# Nanobody variants against a Porphyromonas Txe/YoeB toxin

The nanobody covered a surface formed by two helices and an N-terminal strand of its target, a Txe/YoeB family addiction module toxin from Porphyromonas. This face combined hydrophobic side chains with both acidic and basic ones. All structures and outcomes here were computed, so each gain or loss reflects a prediction rather than a measured affinity.

Target sequence: MFQILFSQRAESDYDFITKNWSQASVRKVIKLLTEIEQDPRVGTGKPEQLKHYKDKEIWSRRIDKKNRLIYSIDNDEVLVILISMIGHYADK

Starting nanobody: ELQLVESGGGLVQAGGSLTVSCAASGRLVEYYTMGWSRQAPGKERELVAGINIGGSTVYADTVKGRFTISRDNAKNTLYLQMNSLKPEDTAMYYCAAGPKGRDFDNLKYWGQGTQVTVSG

Co-folded model of the target and the binder:
Amino acid sequence: MFQILFSQRAESDYDFITKNWSQASVRKVIKLLTEIEQDPRVGTGKPEQLKHYKDKEIWSRRIDKKNRLIYSIDNDEVLVILISMIGHYADK
Amino acid sequence: ELQLVESGGGLVQAGGSLTVSCAASGRLVEYYTMGWSRQAPGKERELVAGINIGGSTVYADTVKGRFTISRDNAKNTLYLQMNSLKPEDTAMYYCAAGPKGRDFDNLKYWGQGTQVTVSG
Repeated sequence: MFQILFSQRAESDYDFITKNWSQASVRKVIKLLTEIEQDPRVGTGKPEQLKHYKDKEIWSRRIDKKNRLIYSIDNDEVLVILISMIGHYADK
Repeated sequence: ELQLVESGGGLVQAGGSLTVSCAASGRLVEYYTMGWSRQAPGKERELVAGINIGGSTVYADTVKGRFTISRDNAKNTLYLQMNSLKPEDTAMYYCAAGPKGRDFDNLKYWGQGTQVTVSG
């Protein structure tokens, strides 16, 4: 089981989400986080590895049309670092 | 803003049991990693028990098998059931919460604490 750490941006995004999104939408985000703890490469939200980051293993999961959960995987530490949740990180 | 208020502390005899509670307002407890920490006079604060966002629990070695952390989402409340209490369990017990999954000592929101005193 992977442990999840929040980057400063992910903490800020999550705080915004918990204040402003519906309970149902927040629970979707929590479901994604729970799936990532079990297996960060498999689950809902169409998990996809972002190929332009050759020094890091970075993944994306769809939250909704506008928003993606972006995270990195550290197998040696058995750790996931959440990078961002609001917007399309890879679109830029 | 998430606010945390502990209650249920008191005086109990060694070998006894006590439940402390942490009532949350402003946010749902299921959104957060939460935990109980304690601080005895003259000692550093220590994590007693934690529950992460996904519901997995951790315990300090000194309390394993005696203490149980639980969360009631309907009541928006975190609990610590303490059994087989010892004088060394005497401390101020603090509830804490935050989005961090691994670092229970650096959680963002903290209550003011409830005193547990174990005599005998």

Residues were numbered sequentially along each chain, without an antibody numbering scheme. Every swap was made in the binder, and each mutant was built from and compared with the working design, the best sequence up to that point.

## Mutant 1

Glu30→Gln/Asn52→His/Ile53→Trp lowered predicted affinity. Originally, binder Glu30 formed a salt bridge with target Arg27, Asn52 hydrogen-bonded to target Glu37, and Ile53 lay against target Phe6 and Ile30. The mutant could not be placed reliably, so lost charge pairing and crowding by tryptophan were only possible explanations.

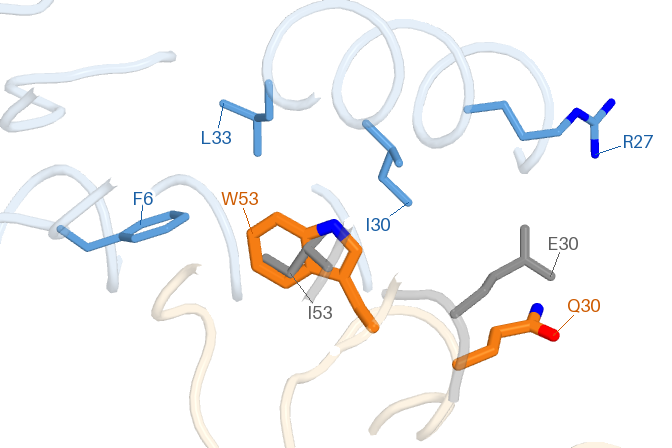
Ile53→Trp and Glu30→Gln near target Phe6, Arg27, Ile30 and Leu33, with old side chains gray, new ones orange and target residues blue. The close-ups each come from a single predicted structure, whose polar contacts are dashed; a bond that most other predictions lack is treated as absent in the text.

## Mutant 2

Glu30→Gln/Lys100→Gly also gave a predicted loss, leaving the starting sequence in place. The swaps removed the charges that had paired with target Arg27 and Glu11, respectively. This may have loosened the complex, although its new geometry was uncertain.

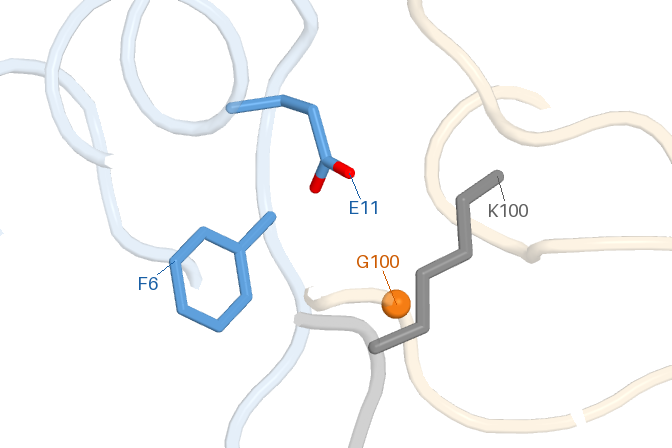
Lys100→Gly beside target Phe6 and Glu11.

## Mutant 3

Tyr31→Phe/Gly54→Thr produced a large predicted gain and became the working design. In CDR1, Phe31 kept the backbone hydrogen bond to target Tyr14 and the packing against Val26 and Ile30, while exchanging target Thr18 for Gln23 and Arg27. In CDR2, glycine had only grazed target Thr34, whereas threonine rested against Leu33 and Thr34 and hydrogen-bonded to Glu37. A less polar ring and fuller coverage of the helix could both have helped.

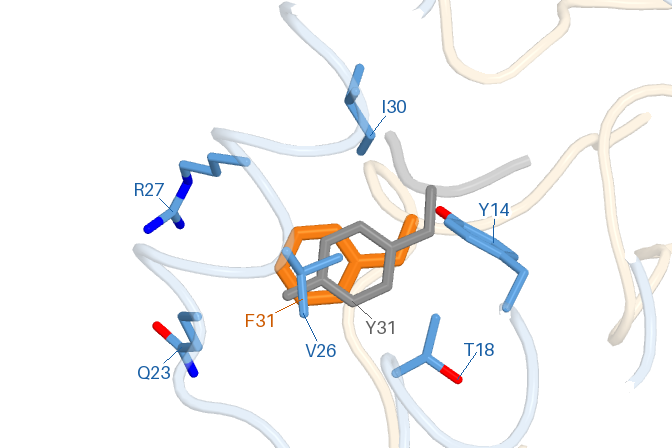
Tyr31→Phe among target Tyr14, Gln23, Val26, Arg27 and Ile30.

## Mutant 4

With Leu28→Tyr/Tyr32→Thr, predicted affinity was much lower. Binder Leu28 had leaned on target Gln23, and Tyr32 had just reached target Thr18. These modest contacts did not explain so large a loss, and no dependable model of the mutant complex emerged.

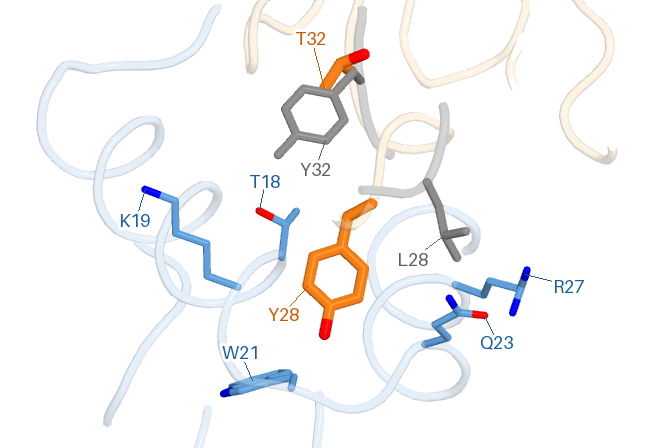
Leu28→Tyr and Tyr32→Thr near target Thr18, Lys19, Trp21 and Gln23.

## Mutant 5

Asn52→Arg/Arg102→His raised predicted affinity, and both swaps were carried forward. Position 52 made only marginal contact with target Glu37 before and after. In CDR3, Arg102 had skimmed target Ile4 and Phe6, whereas histidine settled against both and hydrogen-bonded to Glu37. The compact polar ring plausibly suited this junction of strand and helix. Elsewhere, binder Phe31 lost contact with target Arg27.

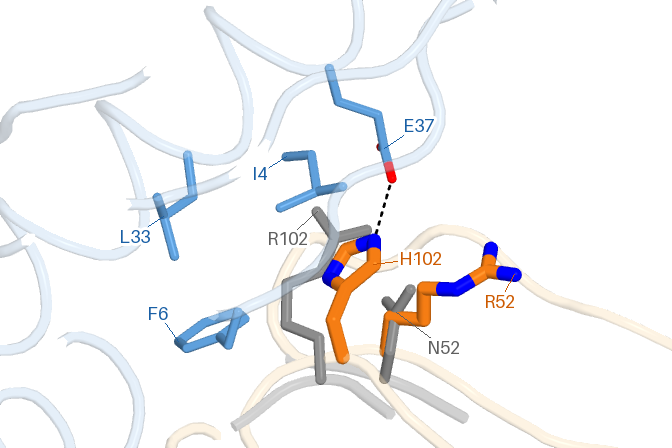
Arg102→His and Asn52→Arg with target Ile4, Phe6, Leu33 and Glu37.

## Mutant 6

Glu30→Arg/Phe31→Tyr/His102→Arg brought a large predicted loss. It reversed two retained swaps and replaced the acidic partner of target Arg27 with another positive charge. Repulsion and loss of the histidine contacts were reasonable suspects, but the bound arrangement remained unresolved.

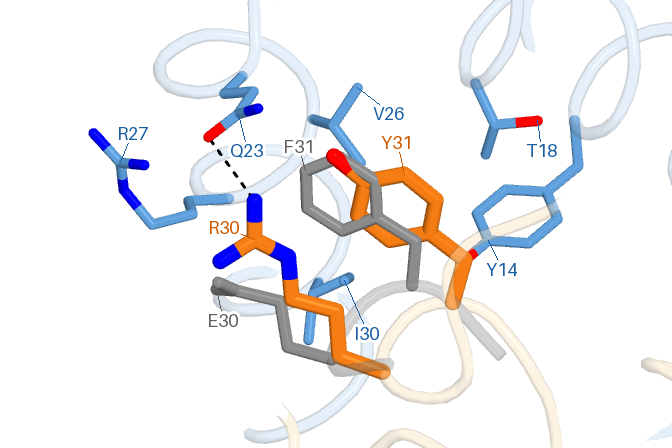
Phe31→Tyr and Glu30→Arg near target Tyr14, Val26, Arg27 and Ile30.

## Mutant 7

After Ile53→Asn/Gly101→Lys, predicted affinity fell sharply. Binder Ile53 had rested on target Tyr14, and Gly101 had lightly touched target Phe6. No trustworthy pose was obtained, but polar and charged side chains may have been poor partners for these aromatic residues.

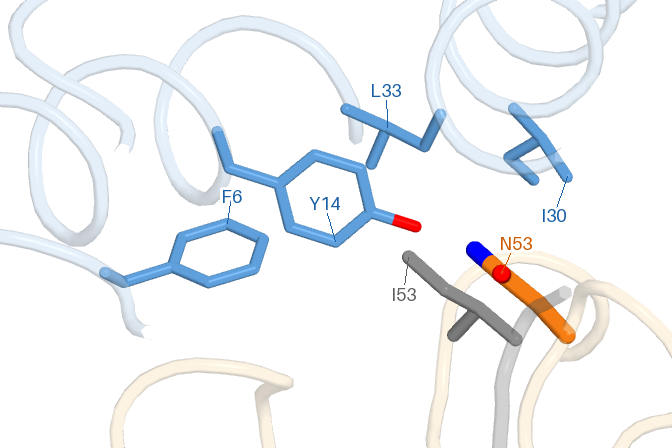
Ile53→Asn, laid onto the earlier design's pose, near target Phe6, Tyr14, Ile30 and Leu33.

## Mutant 8

Arg27→Glu/His102→Val left predicted affinity essentially unchanged and was not retained. Binder position 27 lost a glancing contact with target Lys19. Val102 gave up the histidine's contacts with target Ile4, Phe6 and Glu37 and only brushed Glu11. Binder Lys100 left its salt bridge with target Glu11 for Tyr14 and Thr18, while Phe31 also gained contact with target Thr18. These new interactions may have offset the losses.

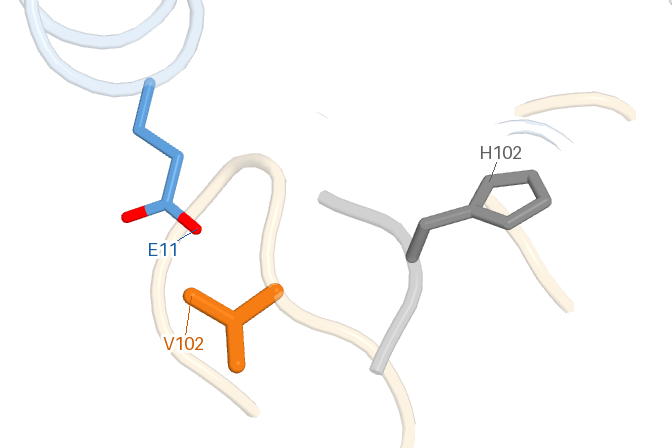
His102→Val near target Glu11, with the old binder laid onto the new pose.

## Mutant 9

Glu30→Gln/Ile53→Leu/Thr54→Val yielded a predicted gain and became the working design. Leu53 kept contact with target Tyr14 and added Ile30. Val54 stayed against target Leu33 and Thr34, although binder positions 54 and 56 lost their hydrogen bonds to target Glu37. Gln30 gave up the salt bridge to target Arg27, against which binder Phe31 packed once more. Meanwhile, the binder's own Arg27 gained a salt bridge to target Asp15 and a hydrogen bond to Thr18. Better hydrophobic packing and the new polar contacts apparently outweighed the bonds surrendered.

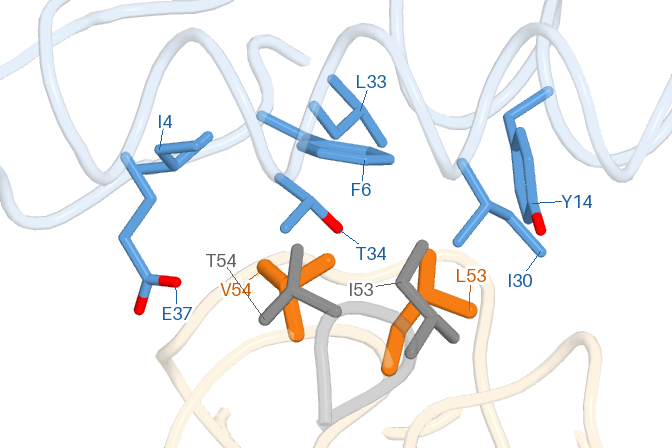
Thr54→Val and Ile53→Leu with target Tyr14, Ile30, Leu33, Thr34 and Glu37.

## Mutant 10

For Lys100→Tyr/His102→Asn, predicted affinity was far lower. Tyr100 still touched target Glu11 but could not form the salt bridge. His102 had contacted target Gln3, made a backbone-to-backbone hydrogen bond with Ile4 and hydrogen-bonded to Glu37, whereas asparagine scarcely reached Ile4. Contacts with target Leu5 and Thr18 were also lost, suggesting that the disturbance spread beyond the swapped residues.

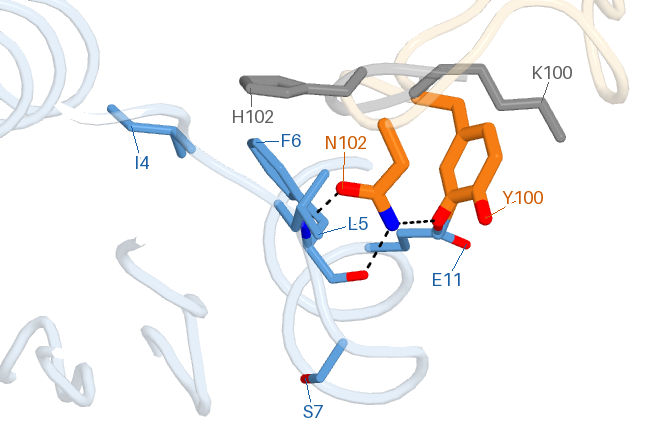
His102→Asn and Lys100→Tyr near target Ile4, Leu5, Phe6 and Glu11, with the old binder laid onto the new pose.

## Mutant 11

Asp103→Val/Tyr109→Arg led to a large predicted loss. Asp103 had lain against target Leu5, and Tyr109 had packed and hydrogen-bonded with target Asp15. Neither replacement held a stable contact, even though arginine could in principle pair with aspartate. Binder Arg27 also lost its salt bridge to target Asp15, and both it and Tyr32 lost hydrogen bonds to target Thr18, suggesting an interdependent polar network.

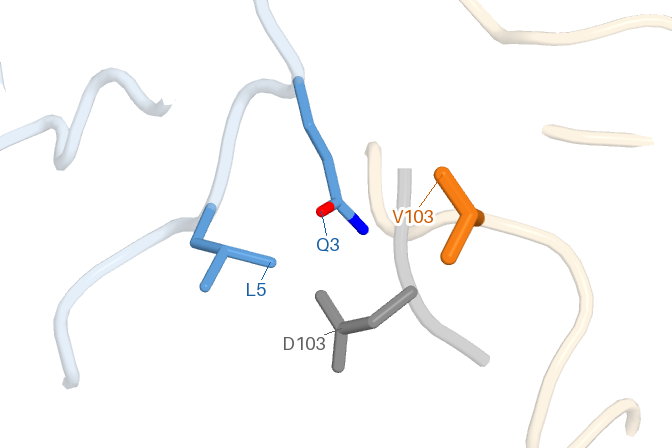
Asp103→Val beside target Gln3 and Leu5.

## Mutant 12

Phe31→Tyr/Gly55→His/Tyr109→Ile greatly lowered predicted affinity. The swaps added a hydroxyl to the ring beside target Val26 and Ile30, introduced bulk near target Glu37, and removed a hydrogen-bond donor to target Asp15. Any of these could have mattered, and the modelled complex was too uncertain to distinguish them.

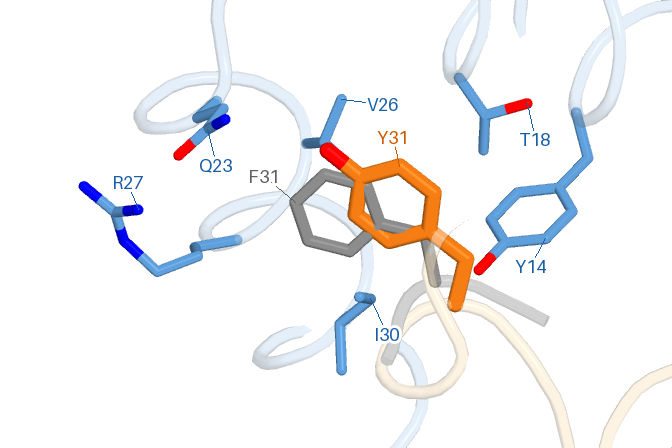
Phe31→Tyr among target Tyr14, Gln23, Val26 and Ile30.

## Mutant 13

Val54→Gly/Lys100→Tyr/His102→Arg resulted in much lower predicted affinity. Glycine lost the packing against target Leu33 and Thr34, and the binder shifted. Tyr100 left target Glu11 for a patch spanning Ile4, Phe6, Leu33, Thr34 and Glu37, while Arg102 met target Met1 and Glu37 without the backbone bond to Ile4. The tyrosine's broad contacts apparently could not compensate, particularly as CDR1 lost its salt bridge to target Asp15 and its packing against target Gln23 through Leu28.

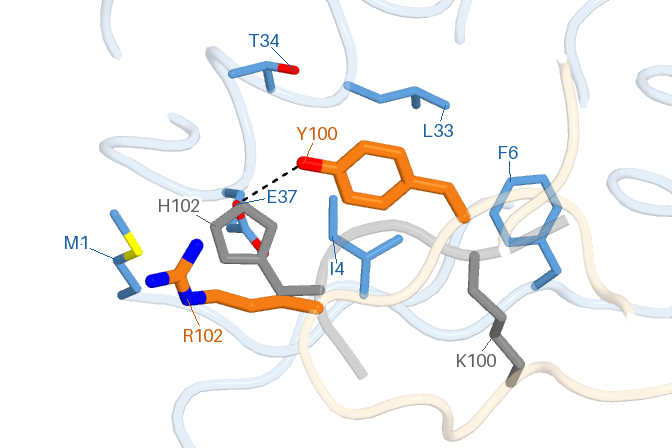
Lys100→Tyr and His102→Arg near target Met1, Ile4, Phe6 and Glu37, with the old binder laid onto the new pose.

## Mutant 14

His102→Phe/Asp103→Ile gave a large predicted loss. The original pair had lined the target strand from Gln3 to Leu5. Phenylalanine retained a ring but could not reproduce the hydrogen bond to target Glu37, a possible cause that remained tentative without a reliable structure.

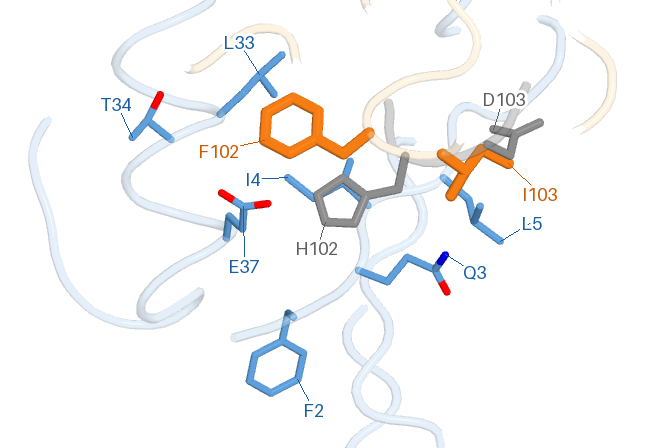
His102→Phe and Asp103→Ile with target Gln3, Ile4, Leu5 and Glu37.

## Mutant 15

With Phe31→Val/Asp103→Thr, predicted affinity dropped steeply. Valine was probably too short to span target Gln23, Val26, Arg27 and Ile30 as phenylalanine had, and threonine may have disturbed the contact with target Leu5. The mutant's placement was uncertain.

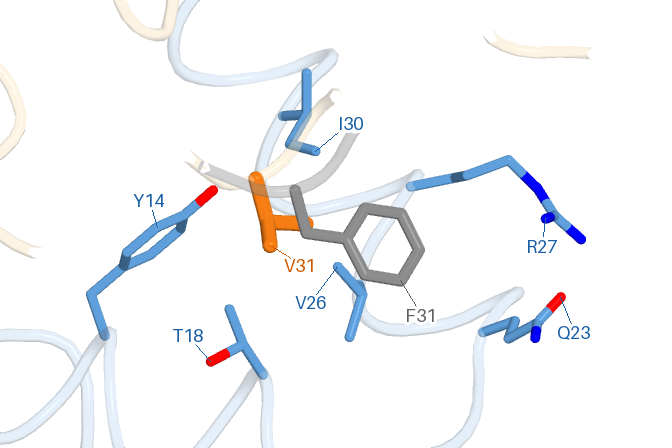
Phe31→Val among target Gln23, Val26, Arg27 and Ile30.

## Mutant 16

Phe31→Glu/Pro99→Trp likewise produced a large predicted loss. Glutamate put a charge where phenylalanine had met target Val26 and Ile30, and tryptophan replaced a compact proline nestled against target Glu11, Tyr14 and Asp15. Charge burial and crowding were plausible, though no convincing pose was available to show either.

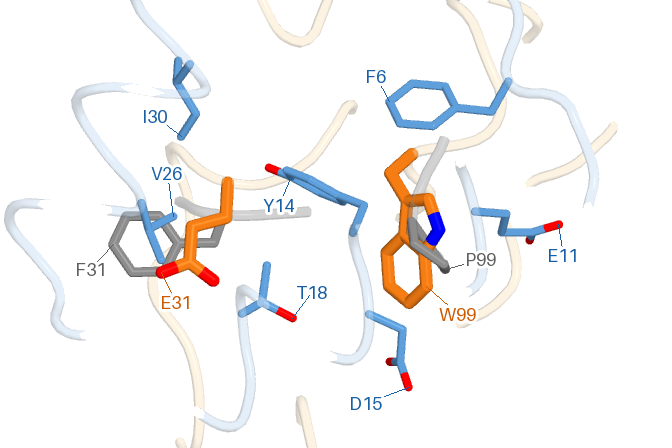
Phe31→Glu and Pro99→Trp near target Glu11, Tyr14, Asp15, Val26 and Ile30.

## Mutant 17

Arg27→Glu/Lys100→Ser made predicted affinity far lower. Binder Glu27 lost the salt bridge to target Asp15 and only grazed Thr18, while Ser100 replaced the salt bridge to target Glu11 with a hydrogen bond. Binder Tyr32 and Pro99 also lost contacts with this helix. Arg27→Glu had been tolerated in mutant 8, perhaps because the arginine was then hardly engaged, although the accompanying swap also differed.

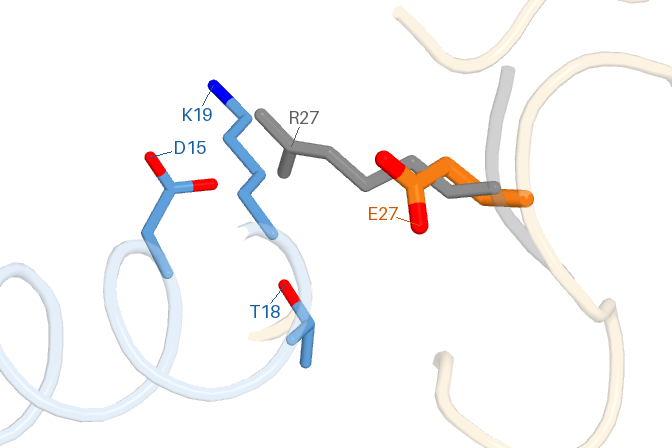
Binder Arg27→Glu beside target Asp15, Thr18 and Lys19.

## The final design and the target's preferences

Mutant 9 was the best design overall, with much higher predicted affinity than the start and a confidently modelled interface. Its net changes were Glu30→Gln/Tyr31→Phe/Asn52→Arg/Ile53→Leu/Gly54→Val/Arg102→His.

Final nanobody: ELQLVESGGGLVQAGGSLTVSCAASGRLVQFYTMGWSRQAPGKERELVAGIRLVGSTVYADTVKGRFTISRDNAKNTLYLQMNSLKPEDTAMYYCAAGPKGHDFDNLKYWGQGTQVTVSG

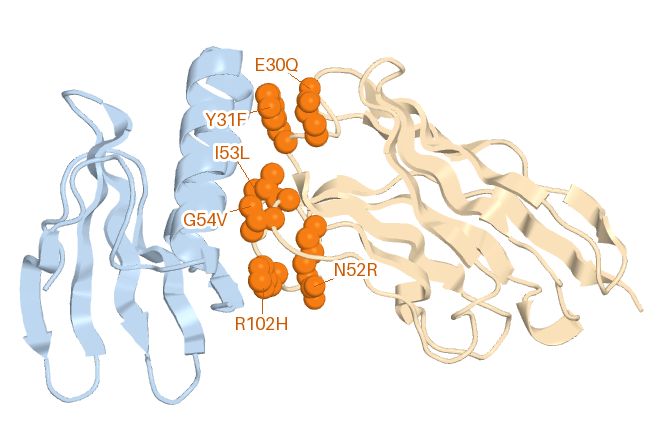
The whole final complex, with the target pale blue, the binder pale orange and side chains that differ from the start as orange spheres.

Because swaps always came in combination, preferences at single positions remained inferences. The predictions favored hydrophobic packing across the helices: phenylalanine at binder position 31 against target Val26 and Ile30, leucine at 53 against target Tyr14 and Ile30, and a small branched residue at 54 against target Leu33 and Thr34. Along the strand, they favored histidine at 102, which linked target Ile4 and Glu37, with Asp103 beside target Leu5.

On the helix bearing target Glu11, Asp15 and Thr18, the favored binder offered positive charges at 27 and 100, a compact Pro99 and hydrogen-bonding tyrosines at 32 and 109. Binder Lys108 also paired with target Asp15 but was never varied, while the salt bridge from binder position 30 was dispensable. The predictions generally disfavored combinations that shrank position 31 or made it polar, put a polar residue at 53, removed engaged positive charges, or replaced His102 or Tyr109.